The target is an N-acetylmuramoyl-L-alanine amidase from Bacillales, a type of enzyme that cleaves bacterial cell wall peptidoglycan. The site combines helices, strands and loops, with a mix of charged, polar and aromatic side chains. The binder is a 121-residue nanobody, numbered sequentially rather than by an antibody scheme.

Target sequence: MVAITEDFIPISNTNRPGTVLAPTHVTVHETANTDVGADAAMHADYVKGQDAQDRQVSWHYTVDDETIIQHLPNDEIGWHAGSEGNDQSVGIELCVNQNGNFAQTRAQAVELIQMLMSDLNVSLENVVTH

Starting nanobody: QVQLQESGGGLVQAGGSLRLSCAASGTTVRDNIMGWYRQAPGKEREFVAAINSGGGTNYADSVKGRFTISRDNAKNTVYLQMNSLKPEDTAVYYCAVDEREFPGPGPYDYWGQGTQVTVSS

The predicted pose of the binder on its target:
């Protein structure tokens, strides 16, 4: 059983469009941020902040070696993958911070992905990397 | 090599209009986040407008209703239509592209050299 912390982007923030998503895919990304402390909590703060709103970026989950944080409900669109990917998928970000254990991050990501595949009826072939 | 070249700046009277262009090479405007920022003398660079890969747009409060960001994918160009210009819009305007496959914090990947907009009263 995977533990998920909900920390949703405020409804009033412009990077949470509120458009309905019926997911058929799961898209997996890496954060590309290797800085010490660039963990799930830091990304949760970022996605609620002004720069994420300015750039119009958002996603559903961030995974690090200790936590999984959910930023959007699975039935709302995030802006993480371009037009087609956004319209069809839940977006997951894997932290690659230098002070993290990526093997543990990957293990947590696998558990999250398995849960989403079951909950959303998404087959493994529709779990994609971006 | 990614290059962004702004054009269309100049001197204009208050109440007037300008259209800025940002021609991109080495990247595509369709697939990326494109942004406009500006910097007035003695001030920090500030957000003006952005368009994401899905076509969603956002504007700074100070320019909402007056400025419009758009893109022409065939010309690989992003535009900023600037109407009802005010002296406080005077700044160097920069185009930027964010090519990250992974949304999250970080600078835009590439910036143009900027184009000067001067609004006289």
């Amino acid at each position: 059983m995977v533990a998920i912390t909900e920390d949703f982007i405020p409804i009033s923030n412009t990077n949470r469009p509120g458009t309905v998503l019926a997911p058929t895919h799961v898209t997996v990304h890496e954060t590309a941020n290797t800085d010490v402390g660039a963990d799930a909590a830091m990304h949760a703060d970022y996605v609620k902040g002004q720069d994420a709103q300015d750039r119009q970026v958002s996603w559903h989950y961030t995974v690090d070696d200790e936590t999984i944080i959910q930023h959007l409900p699975n039935d709302e669109i995030g802006w993480h993958a371009g037009s087609e990917g956004n319209d069809q998928s839940v977006g997951i970000e894997l932290c690659v911070n230098q002070n993290g254990n990526f093997a543990q991050t990957r293990a947590q990501a696998v558990e999250l992905i398995q849960m989403l595949m079951s909950d959303l009826n998404v087959s493994l072939e529709n779990v994609v990397t971006h | 090599q990614v290059q962004l070249q702004e054009s269309g700046g100049g001197l204009v009277q208050a109440g007037g209009s300008l259209r800025l262009s940002c021609a991109a090479s080495g990247t595509t405007v369709r697939d990326n986040i494109m942004g406009w920022y500006r910097q007035a003398p003695g001030k920090e660079r500030e957000f003006v407008a952005a368009i994401n890969s899905g076509g969603g747009t956002n504007y700074a409060d100070s320019v909402k209703g007056r400025f419009t960001i758009s893109r022409d994918n065939a010309k690989n160009t992003v535009y900023l239509q600037m109407n009802s210009l005010k002296p406080e819009d005077t700044a160097v305007y920069y185009c930027a592209v964010d090519e990250r496959e992974f949304p999250g914090p970080g600078p835009y990947d590439y910036w143009g050299q900027g184009t000067q907009v001067t609004v006289s009263s």

Every structure and outcome here is computed rather than measured, so real binding may differ. At the start, the nanobody's CDR2 loop lies against target Gln56, while CDR3 reaches target Arg55, Trp59 and His130. Each trial modifies the best design so far, called the parent.

Is the variant with N52F and S53Q predicted to bind worse than the parent?

Result: Yes, far worse. In CDR2, the parent's Asn52 rests against target Gln56 and hydrogen-bonds to its backbone, while its Ser53 grazes target Gly82 and Ser83. The variant cannot be placed reliably. Phenylalanine's side chain cannot make that bond, a plausible cause, though either change could be responsible. Both are dropped.

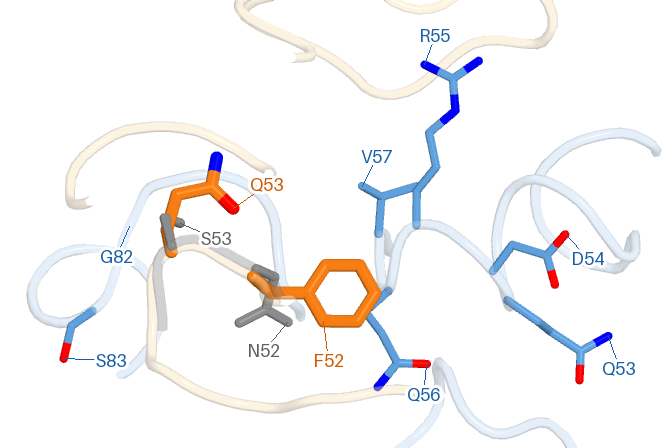
N52F and S53Q laid onto the parent's pose near target Gln56, Gly82 and Ser83, with old side chains gray, new ones orange and target residues blue. The close-ups each come from a single predicted structure, whose polar contacts are dashed; the text follows the consensus of the predictions, so the two can differ.

True or false: E101Q with P103L weakens predicted binding.

Result: False; it barely shifts. In CDR3, binder Glu101 leans on target His130, whereas glutamine finds no lasting partner. Binder Pro103 sits against target Val57, Trp59 and Glu93, whereas leucine only brushes His43, Tyr46, Trp59 and Glu93. Neither original contact seems essential, and the parent stays.

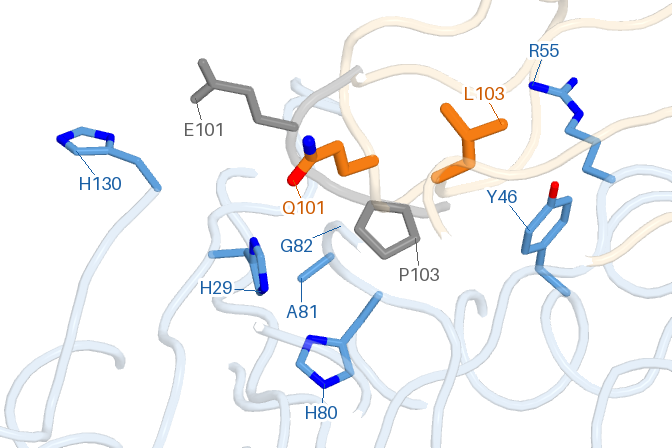
P103L and E101Q, with target Tyr46, His80 and His130.

Would the nanobody be expected to bind better or worse after G54L, E101Q and F102L?

Result: Much worse, apparently. Binder Gly54 in CDR2 skims target Ser83, and binder Phe102 in CDR3 lies against target His29, Thr31 and Ala32. With the changes, no dependable pose emerges. E101Q was tolerated in the previous pairing, so suspicion falls on added bulk at 54 or the lost ring at 102. Nothing is kept.

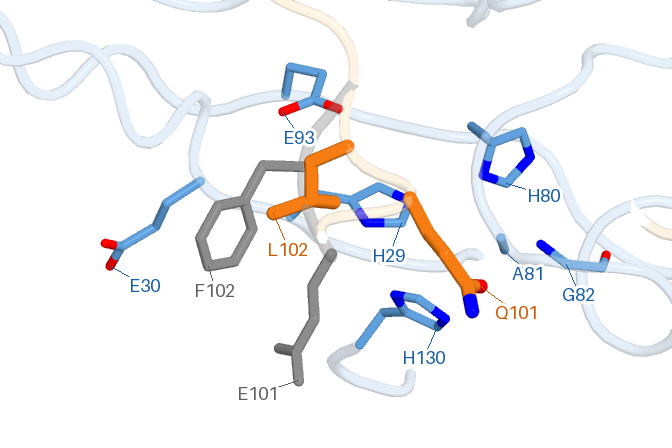
F102L and E101Q, with target His29, Glu93 and His130.

How does G56L rate for predicted binding?

Result: Beneficial, most likely. Binder Gly56 in CDR2 has no stable contact, but leucine settles against target Gln56 and Trp79. A nonpolar side chain covering tryptophan's broad ring is a reasonable explanation for the gain. This variant becomes the parent.

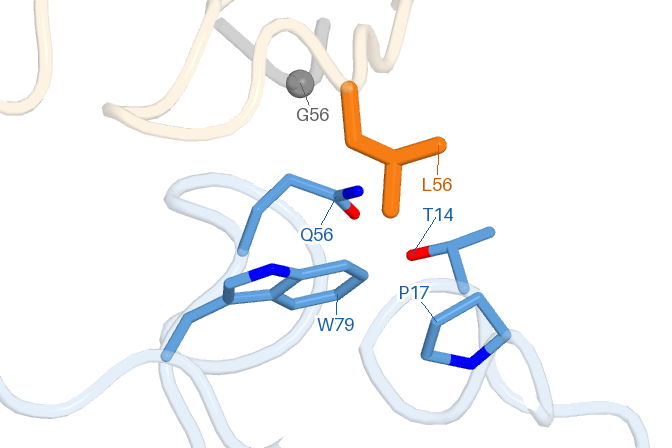
G56L, with target Gln56 and Trp79.

Suppose we are considering ordering N52R. Is it predicted to bind better or worse than the parent?

Result: Worse, by a wide margin. Binder Asn52 bonds to the backbone of target Gln56 and nestles against Gln56 and Trp79. Arginine keeps the Gln56 contacts and trades the packing on Trp79 for a hydrogen bond to its backbone. The contacts alone do not explain such a drop, though a long, charged side chain may fit poorly here. Asn52 stays.

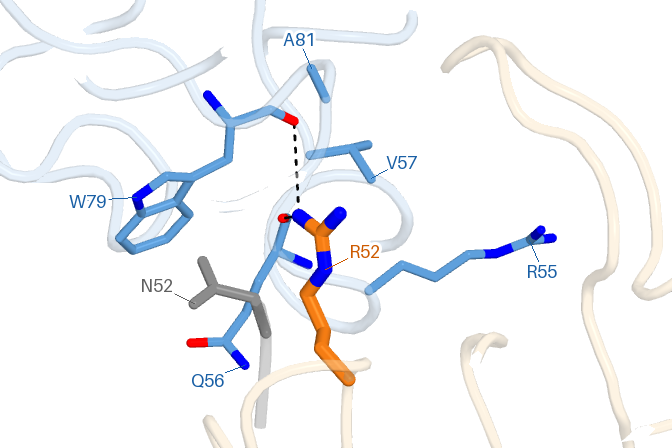
N52R, with target Gln56 and Trp79.

Does modelled binding get worse with P103G and G106S?

Result: No, it is about equivalent. In this parent, binder Pro103 touches target Trp59, His80 and Glu93, and binder Gly106 bonds through its backbone to target Arg55. Neither replacement holds a contact, but binder Asn58 gains a hydrogen bond to the backbone of target Asp54, perhaps offsetting the losses. The parent is unchanged.

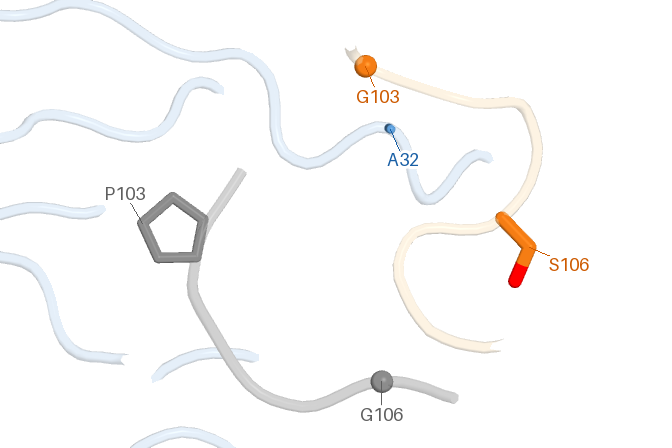
P103G and G106S, with the old binder laid onto the new pose and target Ala32 drawn.

True or false: N58Y is expected to weaken binding.

Result: True, and severely. Binder Asn58 in CDR2 lies against target Thr14 and Gln56 and hydrogen-bonds to the backbone of target Gln53. With tyrosine, no convincing pose is found. A large ring probably cannot reproduce the small amide's close fit to that backbone, and the change is discarded.

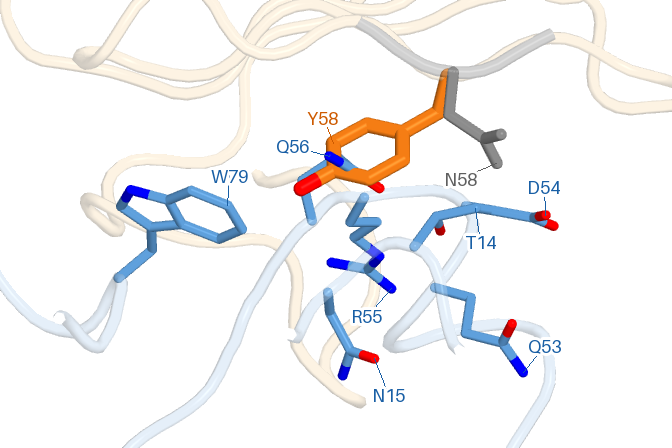
N58Y laid onto the parent's pose, with target Thr14, Gln53 and Gln56.

Would predicted binding be better or worse after L56S and E101D?

Result: Neither; it should be similar. Serine at binder position 56 keeps leucine's contact with target Trp79 but loses the one with target Gln56. Meanwhile, binder Glu101 only grazes target His29, His80 and His130, whereas the shorter aspartate rests on His130 and hydrogen-bonds to it. A loss and a gain may cancel, and the parent stands.

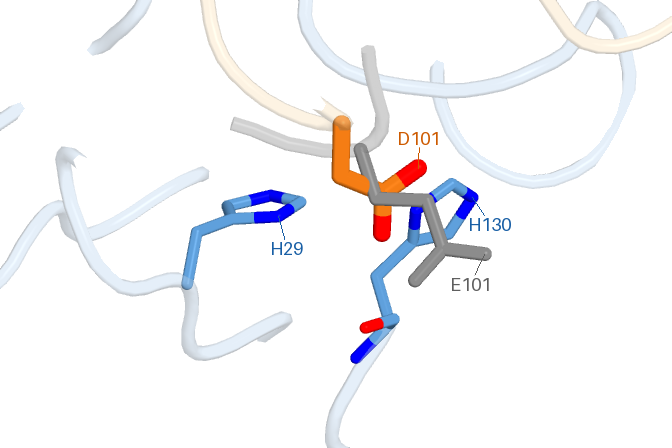
E101D, with target His29 and His130.

How do N32R and P103G rate together for expected binding?

Result: Probably beneficial. Binder position 32 in CDR1 has no consistent contact before or after, and Gly103 gives up proline's contacts with target Trp59, His80 and Glu93. Yet the pose shifts. Binder Arg100 gains a salt bridge to target Glu93 and a hydrogen bond to the backbone of target Glu30. Binder Asn58 picks up the backbone of target Asp54, while binder Pro105 leaves target Met42.

Glycine's flexibility may help CDR3 resettle, but P103G brought no gain alongside G106S, so neither change gets sole credit. Both are carried forward.

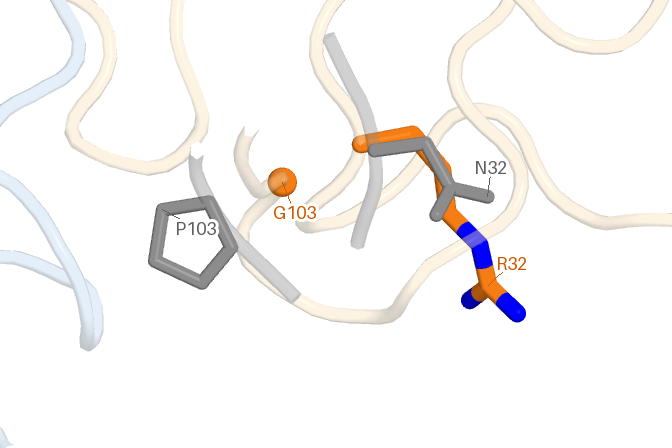
P103G and N32R, with the old binder laid onto the new pose and no target residue close enough to draw.

If we ordered the variant with S53G and F102Y, should we expect better or worse binding?

Result: Better; predicted binding improves. Binder Ser53 skims target Gly82, and glycine skims Ala81 and Gly82. Binder Tyr102 covers target Ala81, Gly82 and His130, just as phenylalanine does in the parent. Such similar contacts leave the gain unexplained. The pair joins the parent.

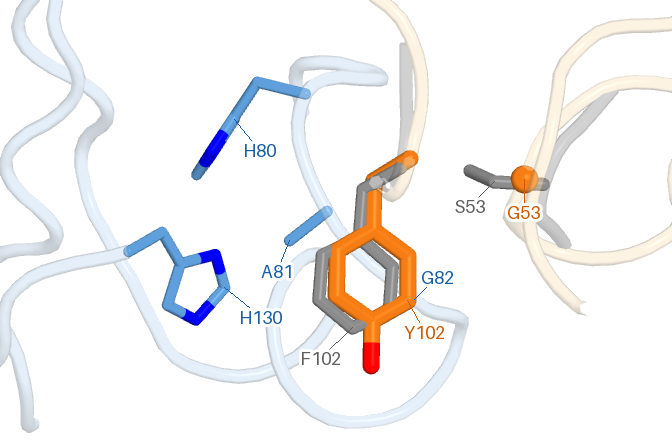
F102Y and S53G, with target Ala81, Gly82 and His130.

Is the variant with I33P, N52G and G104R a worse binder in the prediction?

Result: Yes, considerably. Proline at binder position 33 in CDR1 loses isoleucine's packing against target Arg55. Binder Gly52 loses asparagine's hydrogen bond and hardly reaches target Gln56. The backbone bond from binder Gly104 to target Arg55 also goes, with the new arginine only brushing that residue and its surroundings. Any of these losses could matter, and all the changes are dropped.

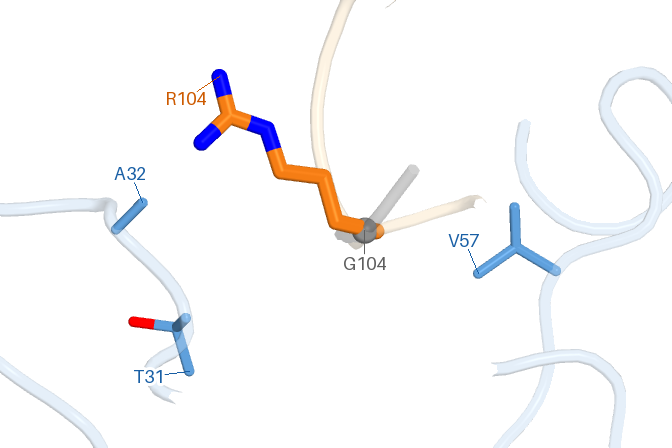
G104R, with target Thr31, Ala32 and Val57.

True or false: N52Q with N58V makes for a weaker modelled binder.

Result: True, much weaker. Binder Gln52 keeps the bond to the backbone of target Gln56 but no longer packs against that residue. Binder Val58 still touches it but cannot make asparagine's bonds to the backbone of target Gln53 and Asp54. Binder Leu56 also loses a backbone bond to target Gln56. This stretch appears to need short polar partners, although the changes are not separated. Both asparagines stay.

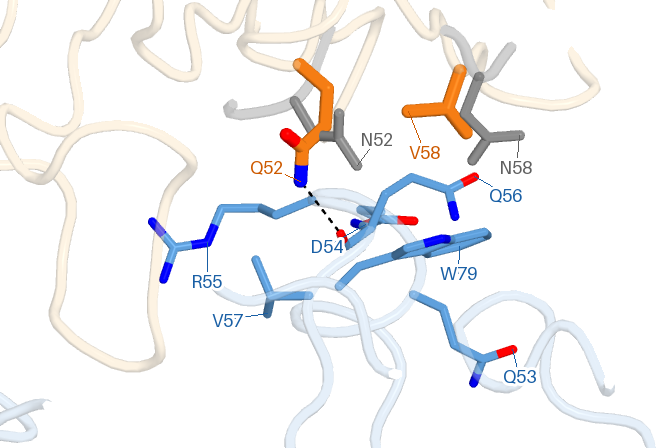
N52Q and N58V, with target Gln53, Asp54 and Gln56.

Would the nanobody be predicted to bind better or worse after L56D?

Result: Worse, it seems. Aspartate still meets target Trp79, but Leu56's backbone bond to target Gln56 disappears, as does the one from binder Gly104 to target Arg55. Since uncharged serine was tolerated here alongside E101D, placing a negative charge against the ring may be the problem. Leucine is retained.

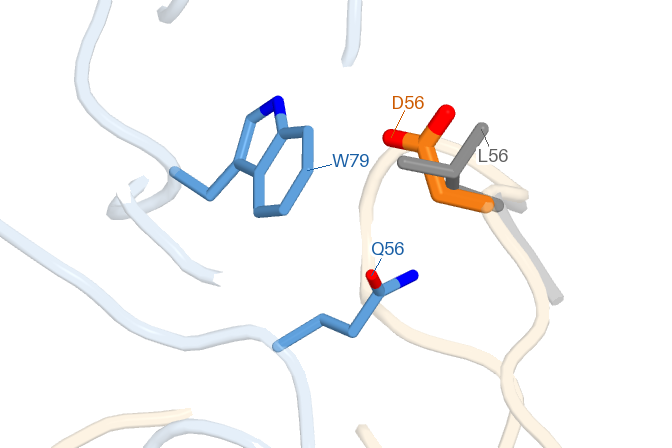
L56D, with target Gln56 and Trp79.

How do R30S, M34A and D98Q rate for computed binding?

Result: Beneficial, in all likelihood. Binder positions 30 and 34 in CDR1 make no regular target contact before or after. In CDR3, Asp98's salt bridge to target Arg55 gives way to a glancing touch from glutamine, and binder Gly104 loses its backbone bond to Arg55. The contacts do not explain the gain, but they suggest these interactions are dispensable. All three changes are kept.

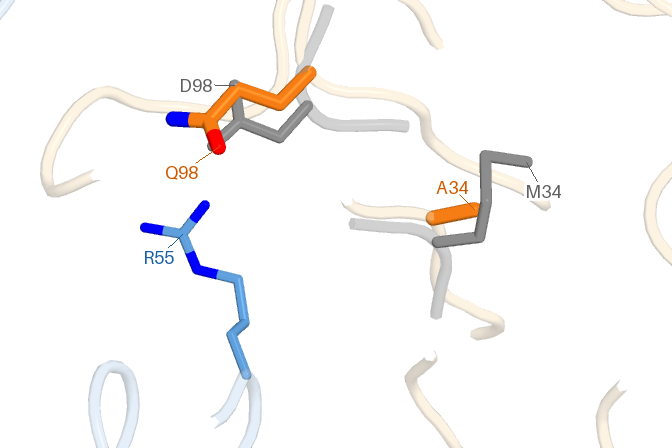
D98Q and M34A, with target Arg55.

Before ordering R100S, should we expect it to bind better or worse than the parent?

Result: Worse; predicted binding drops. Binder Arg100 lies against target His29, hydrogen-bonds to it and to the Glu30 backbone, and pairs with Glu93. Serine keeps none of this, presumably because it lacks both reach and positive charge. Arginine stays.

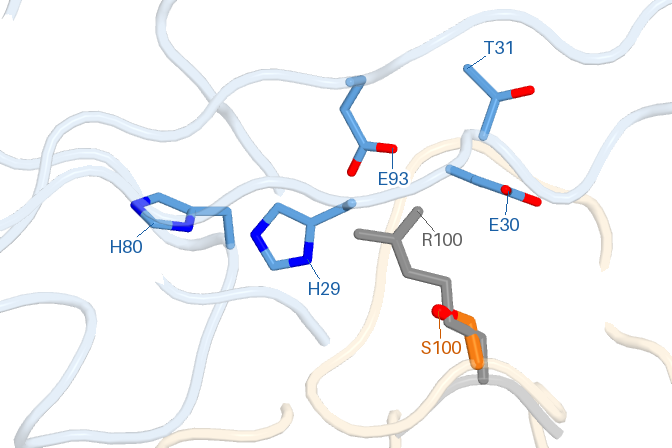
R100S, with target His29, Glu30 and Glu93.

The best design overall carries R30S, N32R, M34A, S53G, G56L, D98Q, F102Y and P103G. It is predicted to bind far better than the starting nanobody, with a confidently modelled interface.

Final nanobody: QVQLQESGGGLVQAGGSLRLSCAASGTTVSDRIAGWYRQAPGKEREFVAAINGGGLTNYADSVKGRFTISRDNAKNTVYLQMNSLKPEDTAVYYCAVQEREYGGPGPYDYWGQGTQVTVSS

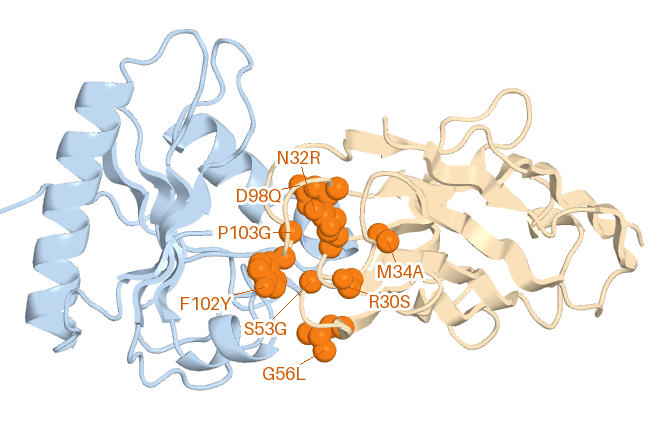
The whole final complex, with the target pale blue, the binder pale orange and side chains that differ from the start as orange spheres.

So what does this target want? In CDR2, the predictions favor asparagines at binder positions 52 and 58, bonding to the backbone of target Gln53, Asp54 and Gln56, and leucine at 56 against target Trp79. In CDR3, they favor a long, positive Arg100 reaching target His29, Glu30 and Glu93. The best model also sets an aromatic Tyr102 over target Ala81, Gly82 and His130, and Pro105 against target Tyr46 and Trp59. Binder Ile33 and Tyr108 flank target Arg55, and framework Phe47 meets target Asp54.

The predictions argue against replacing either asparagine, since every variant that did so fared far worse, and against aspartate at 56 or serine at 100. Binder positions 101 and 103 look more forgiving, and a salt bridge to target Arg55 appears optional.